The target is the tRNA threonylcarbamoyladenosine biosynthesis protein TsaE, from Actinomycetota.

Target sequence: MNAARQRDVVVVPTAERMRDFGARLGALLRPGDLLVLSGPLGAGKTVLTQGIAAGLGVRETVTSPTFVLARIYPDGRIPLVHVDAYRLGGVTEVDDLDLDADAETSVTVVEWGAGLVEGLAQDHLEIMLTRPTADEAGETRTVRLVATGPNWARRLRELAEG

Starting minibinder sequence: GEEELRRAFEEFKRFIKREIESIDGFKAELERKGGVAEVRVRYYPEGSDEPINVSREKMLVRDLAKYPYEKLEYLLEKIRKVQ

The predicted pose of the binder on its target:
């Protein structure tokens, strides 16, 4: 198979820098992109998503969609579908979200989606947020990026360099 | 089962459309796929055929049966931001 996997690690010292990183990522997104965010509670998934939305030009405040499962923000450069899969019981409920209906024309960001949503797109970017052991008391996070598919190689280099 | 999901969805749809469409210019459109409902609210300004998208949400059908007033209040909050 031609599923090219590419990996980069970025150290992000503050919530502000996480939002900035998200905005840089958002500026690189294309219709059909799937982003899968993982990491424990408080790791910065929603802060990163707020940055991504800003980079897409979404003007509405982005909040966690846990209360409603998914929210569609249509007003940016590309529509943003923001999903929180934490309450989903498995693949059947993921199928019921019908994310395929908007997939080709939108950017889809799924919090807690690891193992559930990767089949929605040929290419996807997994973003894993962790706190480094040596800096457990600080705001510092490690952002691990794992791309599947051919369309992320150049974009990952650009993200890592900036 | 499917019949319980369908019944819960149709009751919620009737409730939400009645409450939201009583507000001048607002319409609610709801669709179901299995255990998930998509709820869309639009505003139609006078003199325009072009609606304004107020919100587009996906919700668990089981939550619609348990918390119909909480879901309505959530949608009303979005409506207030347009008014």
């Amino acid at each position: 198979m031609n599923a090219a996997r590419q990996r980069d690690v970025v150290v992000v010292p503050t919530a502000e820098r996480m939002r900035d990183f998200g905005a840089r990522l958002g500026a690189l997104l294309r219709p059909g992109d799937l982003l899968v965010l993982s990491g424990p509670l408080g790791a910065g998934k929603t802060v990163l998503t707020q940055g991504i939305a800003a980079g897409l030009g979404v003007r509405e405040t982005v909040t966690s969609p846990t209360f409603v499962l998914a929210r569609i923000y249509p007003d940016g450069r590309i529509p943003l579908v923001h999903v929180d899969a934490y309450r989903l019981g498995g693949v059947t409920e993921v199928d019921d979200l019908d994310l395929d209906a908007d997939a080709e024309t939108s950017v889809t960001v799924v919090e807690w989606g690891a193992g559930l949503v990767e089949g929605l797109a040929q290419d996807h970017l997994e973003i894993m947020l962790t706190r480094p052991t040596a800096d457990e008391a600080g705001e510092t996070r490690t952002v691990r990026l794992v791309a599947t598919g051919p369309n992320w190689a150049r974009r990952l280099r650009e993200l890592a360099e900036g | 089962g499917e019949e319980e999901l369908r019944r819960a969805f149709e009751e919620f749809k009737r409730f939400i459309k009645r409450e939201i469409e009583s507000i001048d210019g607002f319409k609610a459109e709801l669709e179901r796929k299995g255990g998930v409902a998509e709820v869309r609210v639009r505003y139609y300004p006078e003199g325009s055929d072009e609606p304004i998208n107020v919100s587009r949400e996906k919700m668990l059908v089981r939550d619609l049966a348990k918390y119909p007033y909480e879901k309505l209040e959530y949608l009303l909050e979005k409506i207030r931001k347009v008014q």

All structures here were computed, so every effect on binding is a prediction rather than a measurement.

## Mutant 1: K33Y

The swap K33Y, in the binder's first strand, was predicted to weaken binding. Lysine had lain against the target's D96 and D98, forming a salt bridge with D98 and a hydrogen bond to the backbone of D95. Tyrosine still touched D96 and D98 but made neither polar link, which suggests that this acidic stretch favors a positive charge over a neutral ring. The starting design was kept.

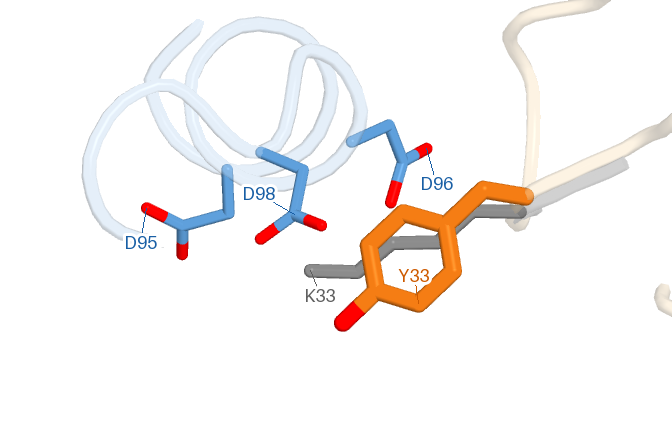
K33Y beside target D95, D96 and D98, with the old side chain in gray, the new one in orange and target residues in blue. In every panel, a dashed line is a polar contact in that particular model; the discussion ignores those that don't recur across predictions.

## Mutant 2: K78Q

In the binder's second helix, K78Q left predicted binding about the same. Lysine had rested against the target's R71, putting two positive charges close together. Glutamine hydrogen-bonded to R71 instead, as did the binder's Y74. However, the binder's K81 now sat near R71, so one repulsion may have replaced another. The swap was not kept.

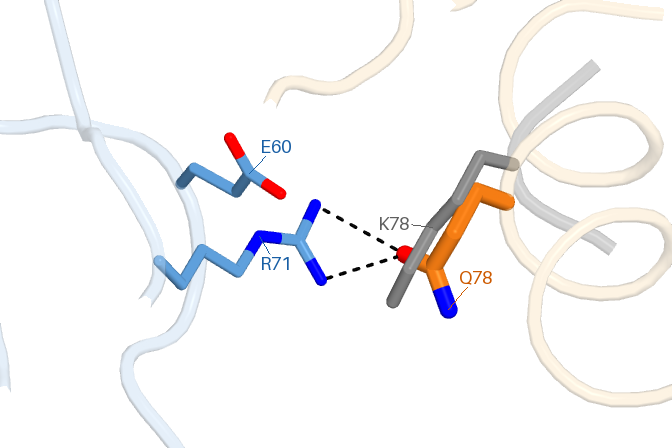
K78Q shown with target E60 and R71.

## Mutant 3: L60F

L60F, in the binder's third strand, was predicted to strengthen binding greatly. Leucine had touched the target's L69 and R87, and phenylalanine kept both while reaching E93. A broad ring probably covered this patch better, since it can lie against both a leucine and the flat charged group of an arginine.

Elsewhere, binder N53 met target P74 and binder K78 gained a salt bridge with target E60, while binder K71 lost a hydrogen bond to the backbone of target F67. This mutant became the best design so far.

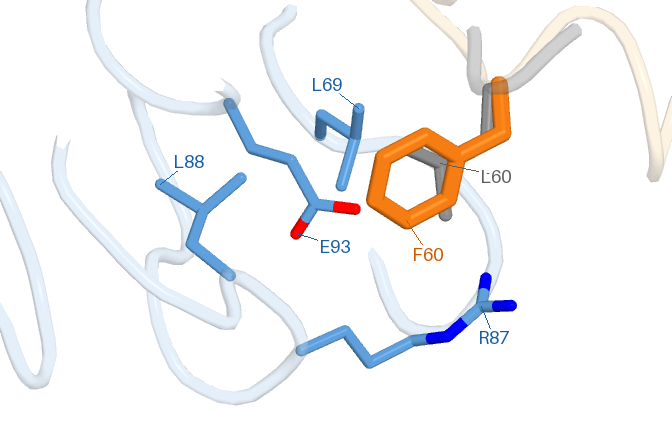
L60F among target L69, R87, L88 and E93.

## Mutant 4: E38P

Adding E38P, in the binder's second strand, was predicted to weaken binding severely. Glutamate had only grazed the target's I72, yet the mutant could not be placed reliably on the target. Proline lacks a backbone amide hydrogen and fits poorly within most strands, so it may have disturbed the binder's own sheet. E38 stayed.

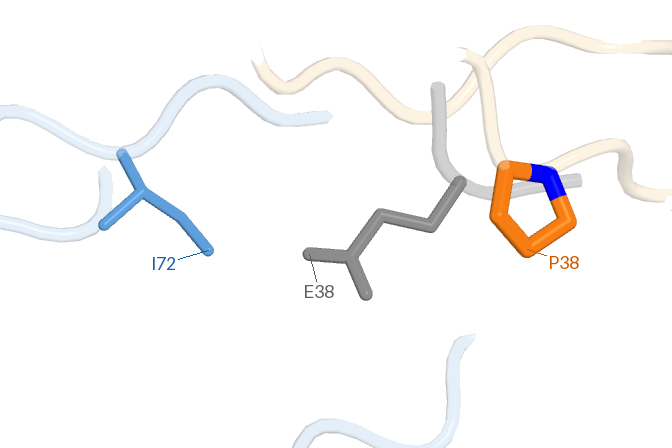
E38P near target I72.

## Mutant 5: K58W

Predicted binding weakened sharply with K58W, in the binder's third strand. Lysine had lain against the target's A70 and I72 and hydrogen-bonded to the backbone of L97. Tryptophan kept that bond and the backbone pairing with target L69 and A70, but traded I72 for R71 and L99.

These local contacts do not readily explain the drop. The bulky ring may have shifted the binder, whose N53 and K78 lost their links to target P74 and E60. Lysine was retained.

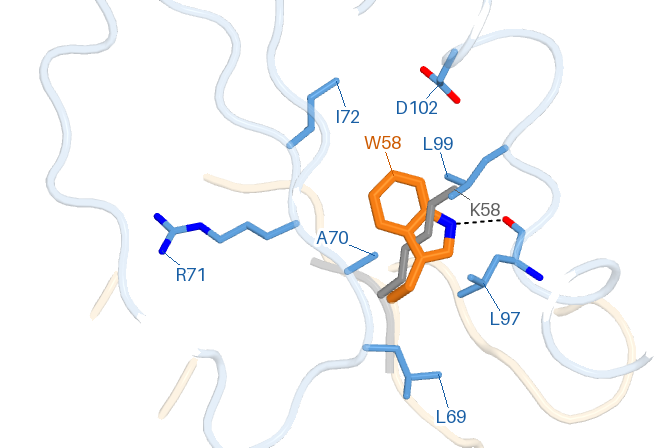
K58W with target L69, A70, R71, I72, L97, L99 and D102.

## Mutant 6: K33E

The charge reversal K33E was predicted to weaken binding greatly. In the best design so far, this first-strand lysine formed salt bridges with the target's D95 and D98. With glutamate, no dependable bound arrangement emerged, plausibly because the target's aspartates repelled it. Like K33Y, this discarded swap pointed to a need for positive charge here.

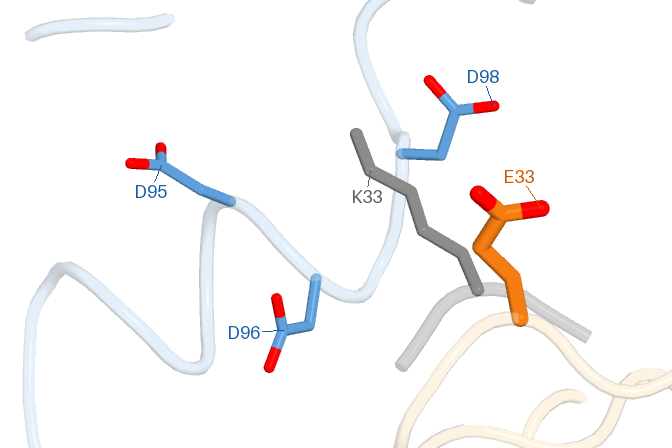
K33E next to target D95, D96 and D98.

## Mutant 7: V54I

V54I, in the binder's third strand, was predicted to strengthen binding. Valine had made no consistent contact with the target, and isoleucine only brushed its E60, so the contacts explain little. The extra carbon may have improved packing within the binder. The swap joined L60F in the best design so far.

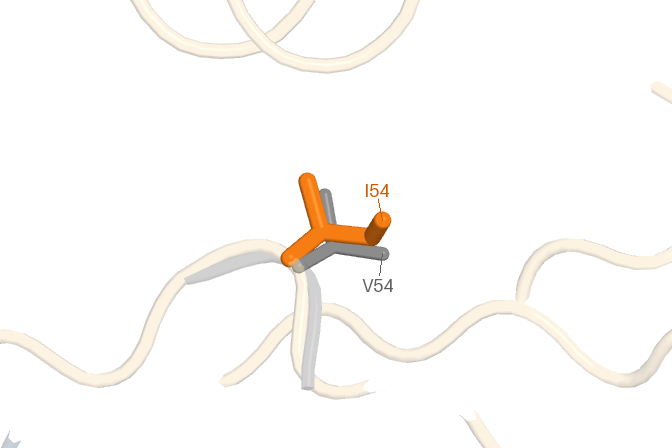
V54I, with no target residue close enough to be drawn.

## Mutant 8: R56E

Further along the third strand, R56E was predicted to weaken binding substantially. Arginine had paired its backbone with the target's I72, leaned on that residue and formed a salt bridge with target D102. Glutamate preserved the I72 contacts but lost the bridge, and binder K33 also lost its bridge to target D95. An acid probably suited the neighborhood of D102 poorly, and the swap was dropped.

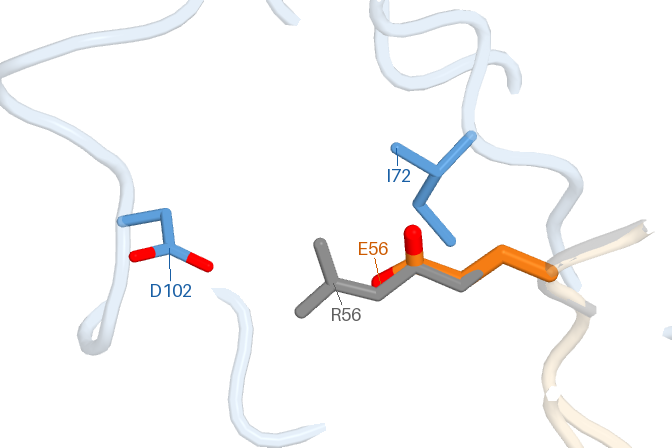
R56E alongside target I72 and D102.

## Mutant 9: R56G

At the same position, R56G also weakened predicted binding by a wide margin. Glycine kept the backbone pairing with target I72 but had no side chain to cover it or to reach D102. The binder's R40 took over the bridge to D102, although binder E38 now lay unfavorably near that acid. Lost packing and a more flexible strand are both possible causes. The best design so far was unchanged.

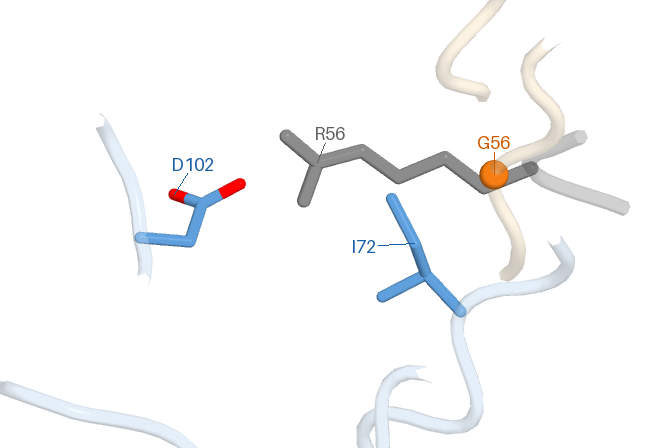
R56G shown with target I72 and D102.

## Mutant 10: N53K, E57Q, K58A, F60M

Together, the third-strand swaps N53K, E57Q, K58A and F60M were predicted to weaken binding greatly. K53 no longer touched target P74, and Q57 gave up the salt bridge with target R71. A58 kept its backbone pairing but lost the side-chain contacts with target A70 and L97. M60 touched only target L69, where phenylalanine had also reached R87, L88 and E93. Contacts thinned at all four positions, so no single swap could be blamed, and none was kept.

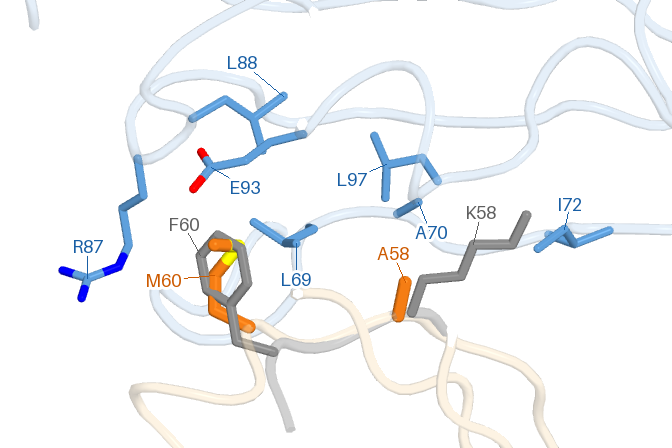
K58A and F60M with target L69, A70, I72, R87, L88, E93 and L97.

## Mutant 11: K78R

K78R, in the binder's second helix, made little difference to predicted binding. Like lysine, arginine formed a salt bridge with the target's E60 while sitting near the positive R71. The same balance of attraction and repulsion apparently held, and lysine stayed.

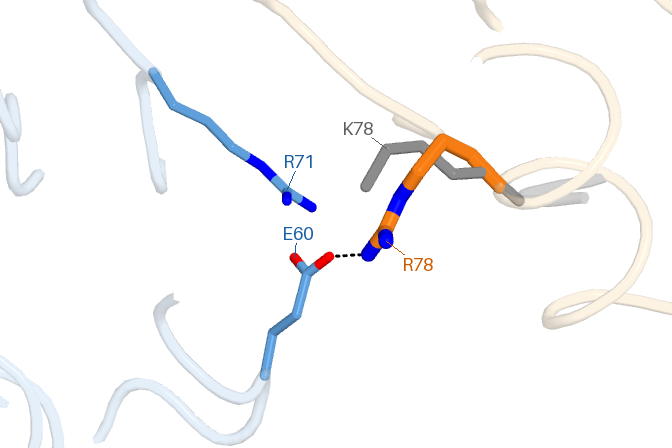
K78R beside target E60 and R71.

## Mutant 12: E38F

The second-strand swap E38F was predicted to weaken binding markedly. Where glutamate had skimmed target I72, phenylalanine settled against target L97 and D98. Meanwhile, binder M59 lost contact with target F67, and binder K78 lost its bridge to target E60. Accommodating the ring may have disturbed the fit elsewhere, so new contacts need not mean a gain. The swap was set aside.

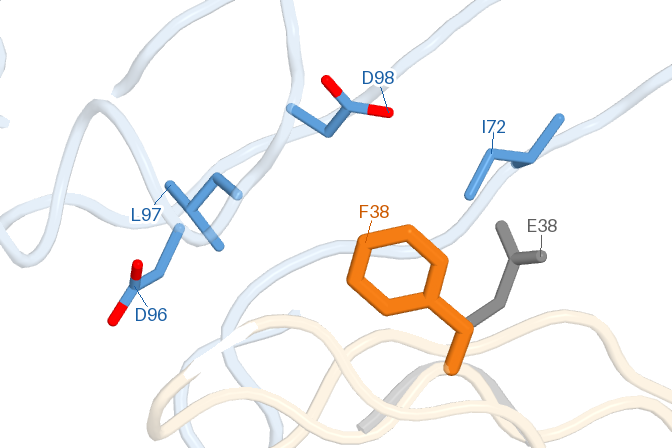
E38F with target I72, D96, L97 and D98.

## Mutant 13: I54Y

With I54Y in the third strand, binding was predicted to weaken greatly. Isoleucine's faint contact with target E60 disappeared, and tyrosine found no lasting partner on the target. Binder N53 and M59 also parted from target P74 and F67. The effect was probably indirect, perhaps because the ring fitted the binder less well than a compact, branched side chain. I54 remained.

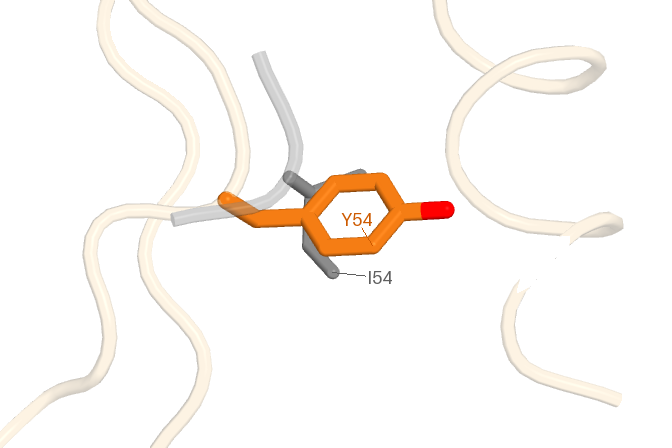
I54Y, with no target residue near enough to appear.

## Mutant 14: D24P, G35V, N53L, R56G

The combination of D24P and G35V in loops with N53L and R56G in the third strand was predicted to strengthen binding. Position 24 had no regular target contact before or after, and V35 kept glycine's backbone hydrogen bond to target D96. L53 rested on target I72, whereas asparagine had touched P74. G56 again kept only its backbone pairing with I72, while binder R40 bridged to target D102.

R56G alone had been very costly, so one or more of the other swaps evidently compensated. Leucine may have replaced arginine's packing against I72, but no mutant isolated that effect. All four swaps entered the best design so far.

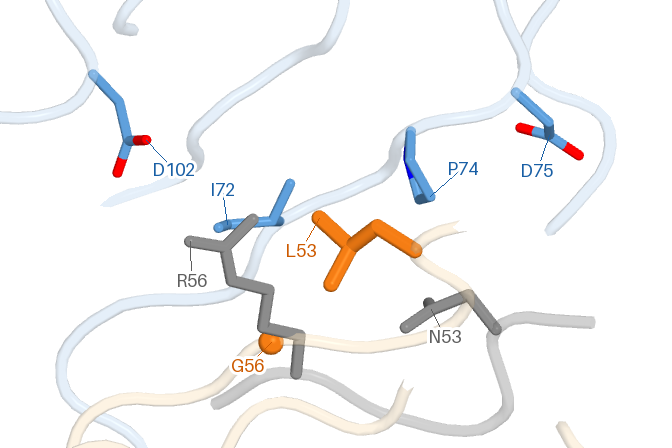
R56G and N53L with target I72, P74, D75 and D102.

## Mutant 15: F60V

F60V was predicted to weaken binding sharply. From the third strand, phenylalanine had spanned the target's L69, R87, L88 and E93, but the short valine reached only L69. Binder M59 also lost touch with target F67. This supported the inference from L60F that the patch favors a broad ring, and F60 was kept.

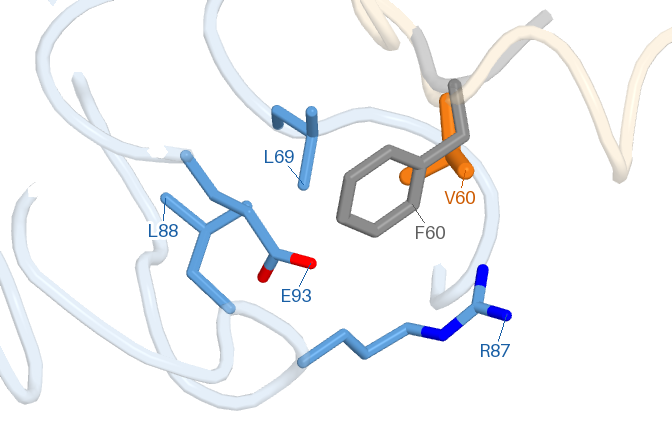
F60V among target L69, R87, L88 and E93.

## Mutant 16: E57D

Predicted binding held roughly steady with E57D, in the third strand. Aspartate preserved both the packing and the salt bridge with target R71, and added a contact with target V68. Either length of acid seemed able to serve the arginine. The swap was not carried forward.

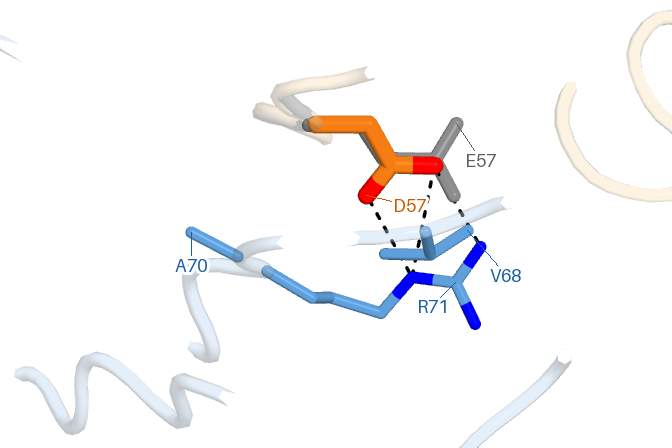
E57D near target V68, A70 and R71.

## Mutant 17: E57R, F60L, R62Y, D63N

Combining E57R and F60L in the third strand with R62Y and D63N in the following loop was predicted to weaken binding severely. The modeled complex was too uncertain to assign new contacts. Previously, binder E57 and D63 had formed salt bridges with target R71 and R87, while binder F60 and R62 also lay by R87. Losing both acids and the F60 ring probably outweighed any relief from removing R62's positive charge, although the effects could not be separated. None was adopted.

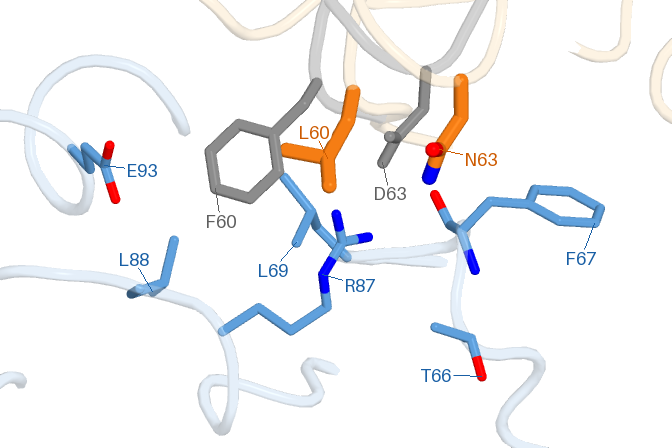
F60L and D63N, laid onto the earlier design's pose, with target T66, F67, L69, R87, L88 and E93.

## Mutant 18: V35L, V36I, L53M, D63E

The swaps V35L, V36I, L53M and D63E were together predicted to weaken binding greatly. In the binder's strands, I36 added a contact with target L69, and M53 stayed on target I72. In its loops, L35 lost the backbone hydrogen bond to target D96, and E63 touched target F67 instead of bridging to R87. Binder K33 also lost its bridge to target D98. The missing polar links may explain the drop, though it could not be traced to one swap. The mutant was discarded.

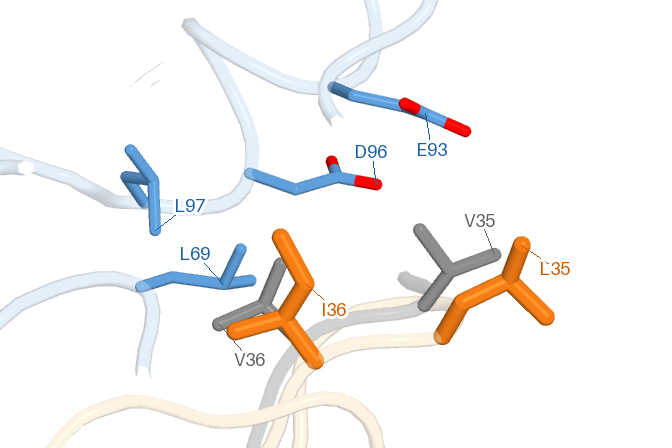
V36I and V35L with target L69, E93, D96 and L97.

## The final design

Mutant 14 was the best overall, carrying D24P, G35V, N53L, V54I, R56G and L60F. It was predicted to bind far more strongly than the starting design, and its interface was modeled with confidence.

Final sequence: GEEELRRAFEEFKRFIKREIESIPGFKAELERKGVVAEVRVRYYPEGSDEPILISGEKMFVRDLAKYPYEKLEYLLEKIRKVQ

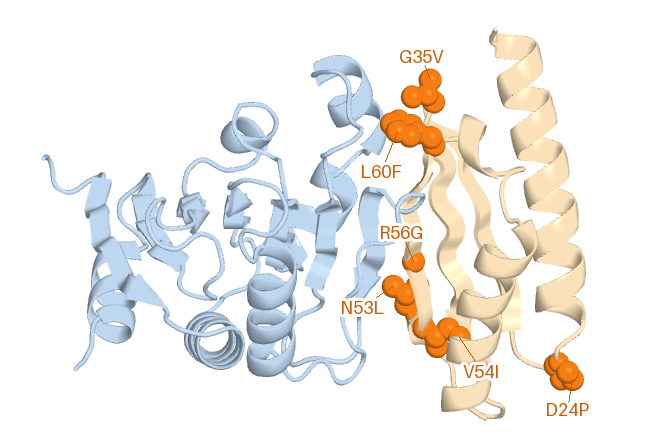
The whole final complex, with the target in pale blue, the binder in pale orange and side chains that differ from the start as orange spheres.

The predictions favored a binder strand that paired with target L69, A70 and I72 through the backbone of positions 56 and 58. Along it, they favored an aromatic F60 over target L69, R87, L88 and E93, a slender K58 reaching target L97, and a compact, branched I54. Target I72 seemed to need side-chain cover, supplied by binder R56 or, in the final combination, L53.

Around that strand, the favored charges complemented the target's. Binder K33 faced the aspartates at target positions 95, 96 and 98, an arginine at binder position 40 or 56 met target D102, and acids at binder positions 57 and 63 met target R71 and R87. Binder position 78 was more tolerant. In the binder, the predictions argued against acids at 33 or 56, proline at 38, bulky rings at 33, 38, 54 or 58, smaller side chains at 60, and glycine at 56 without compensating swaps.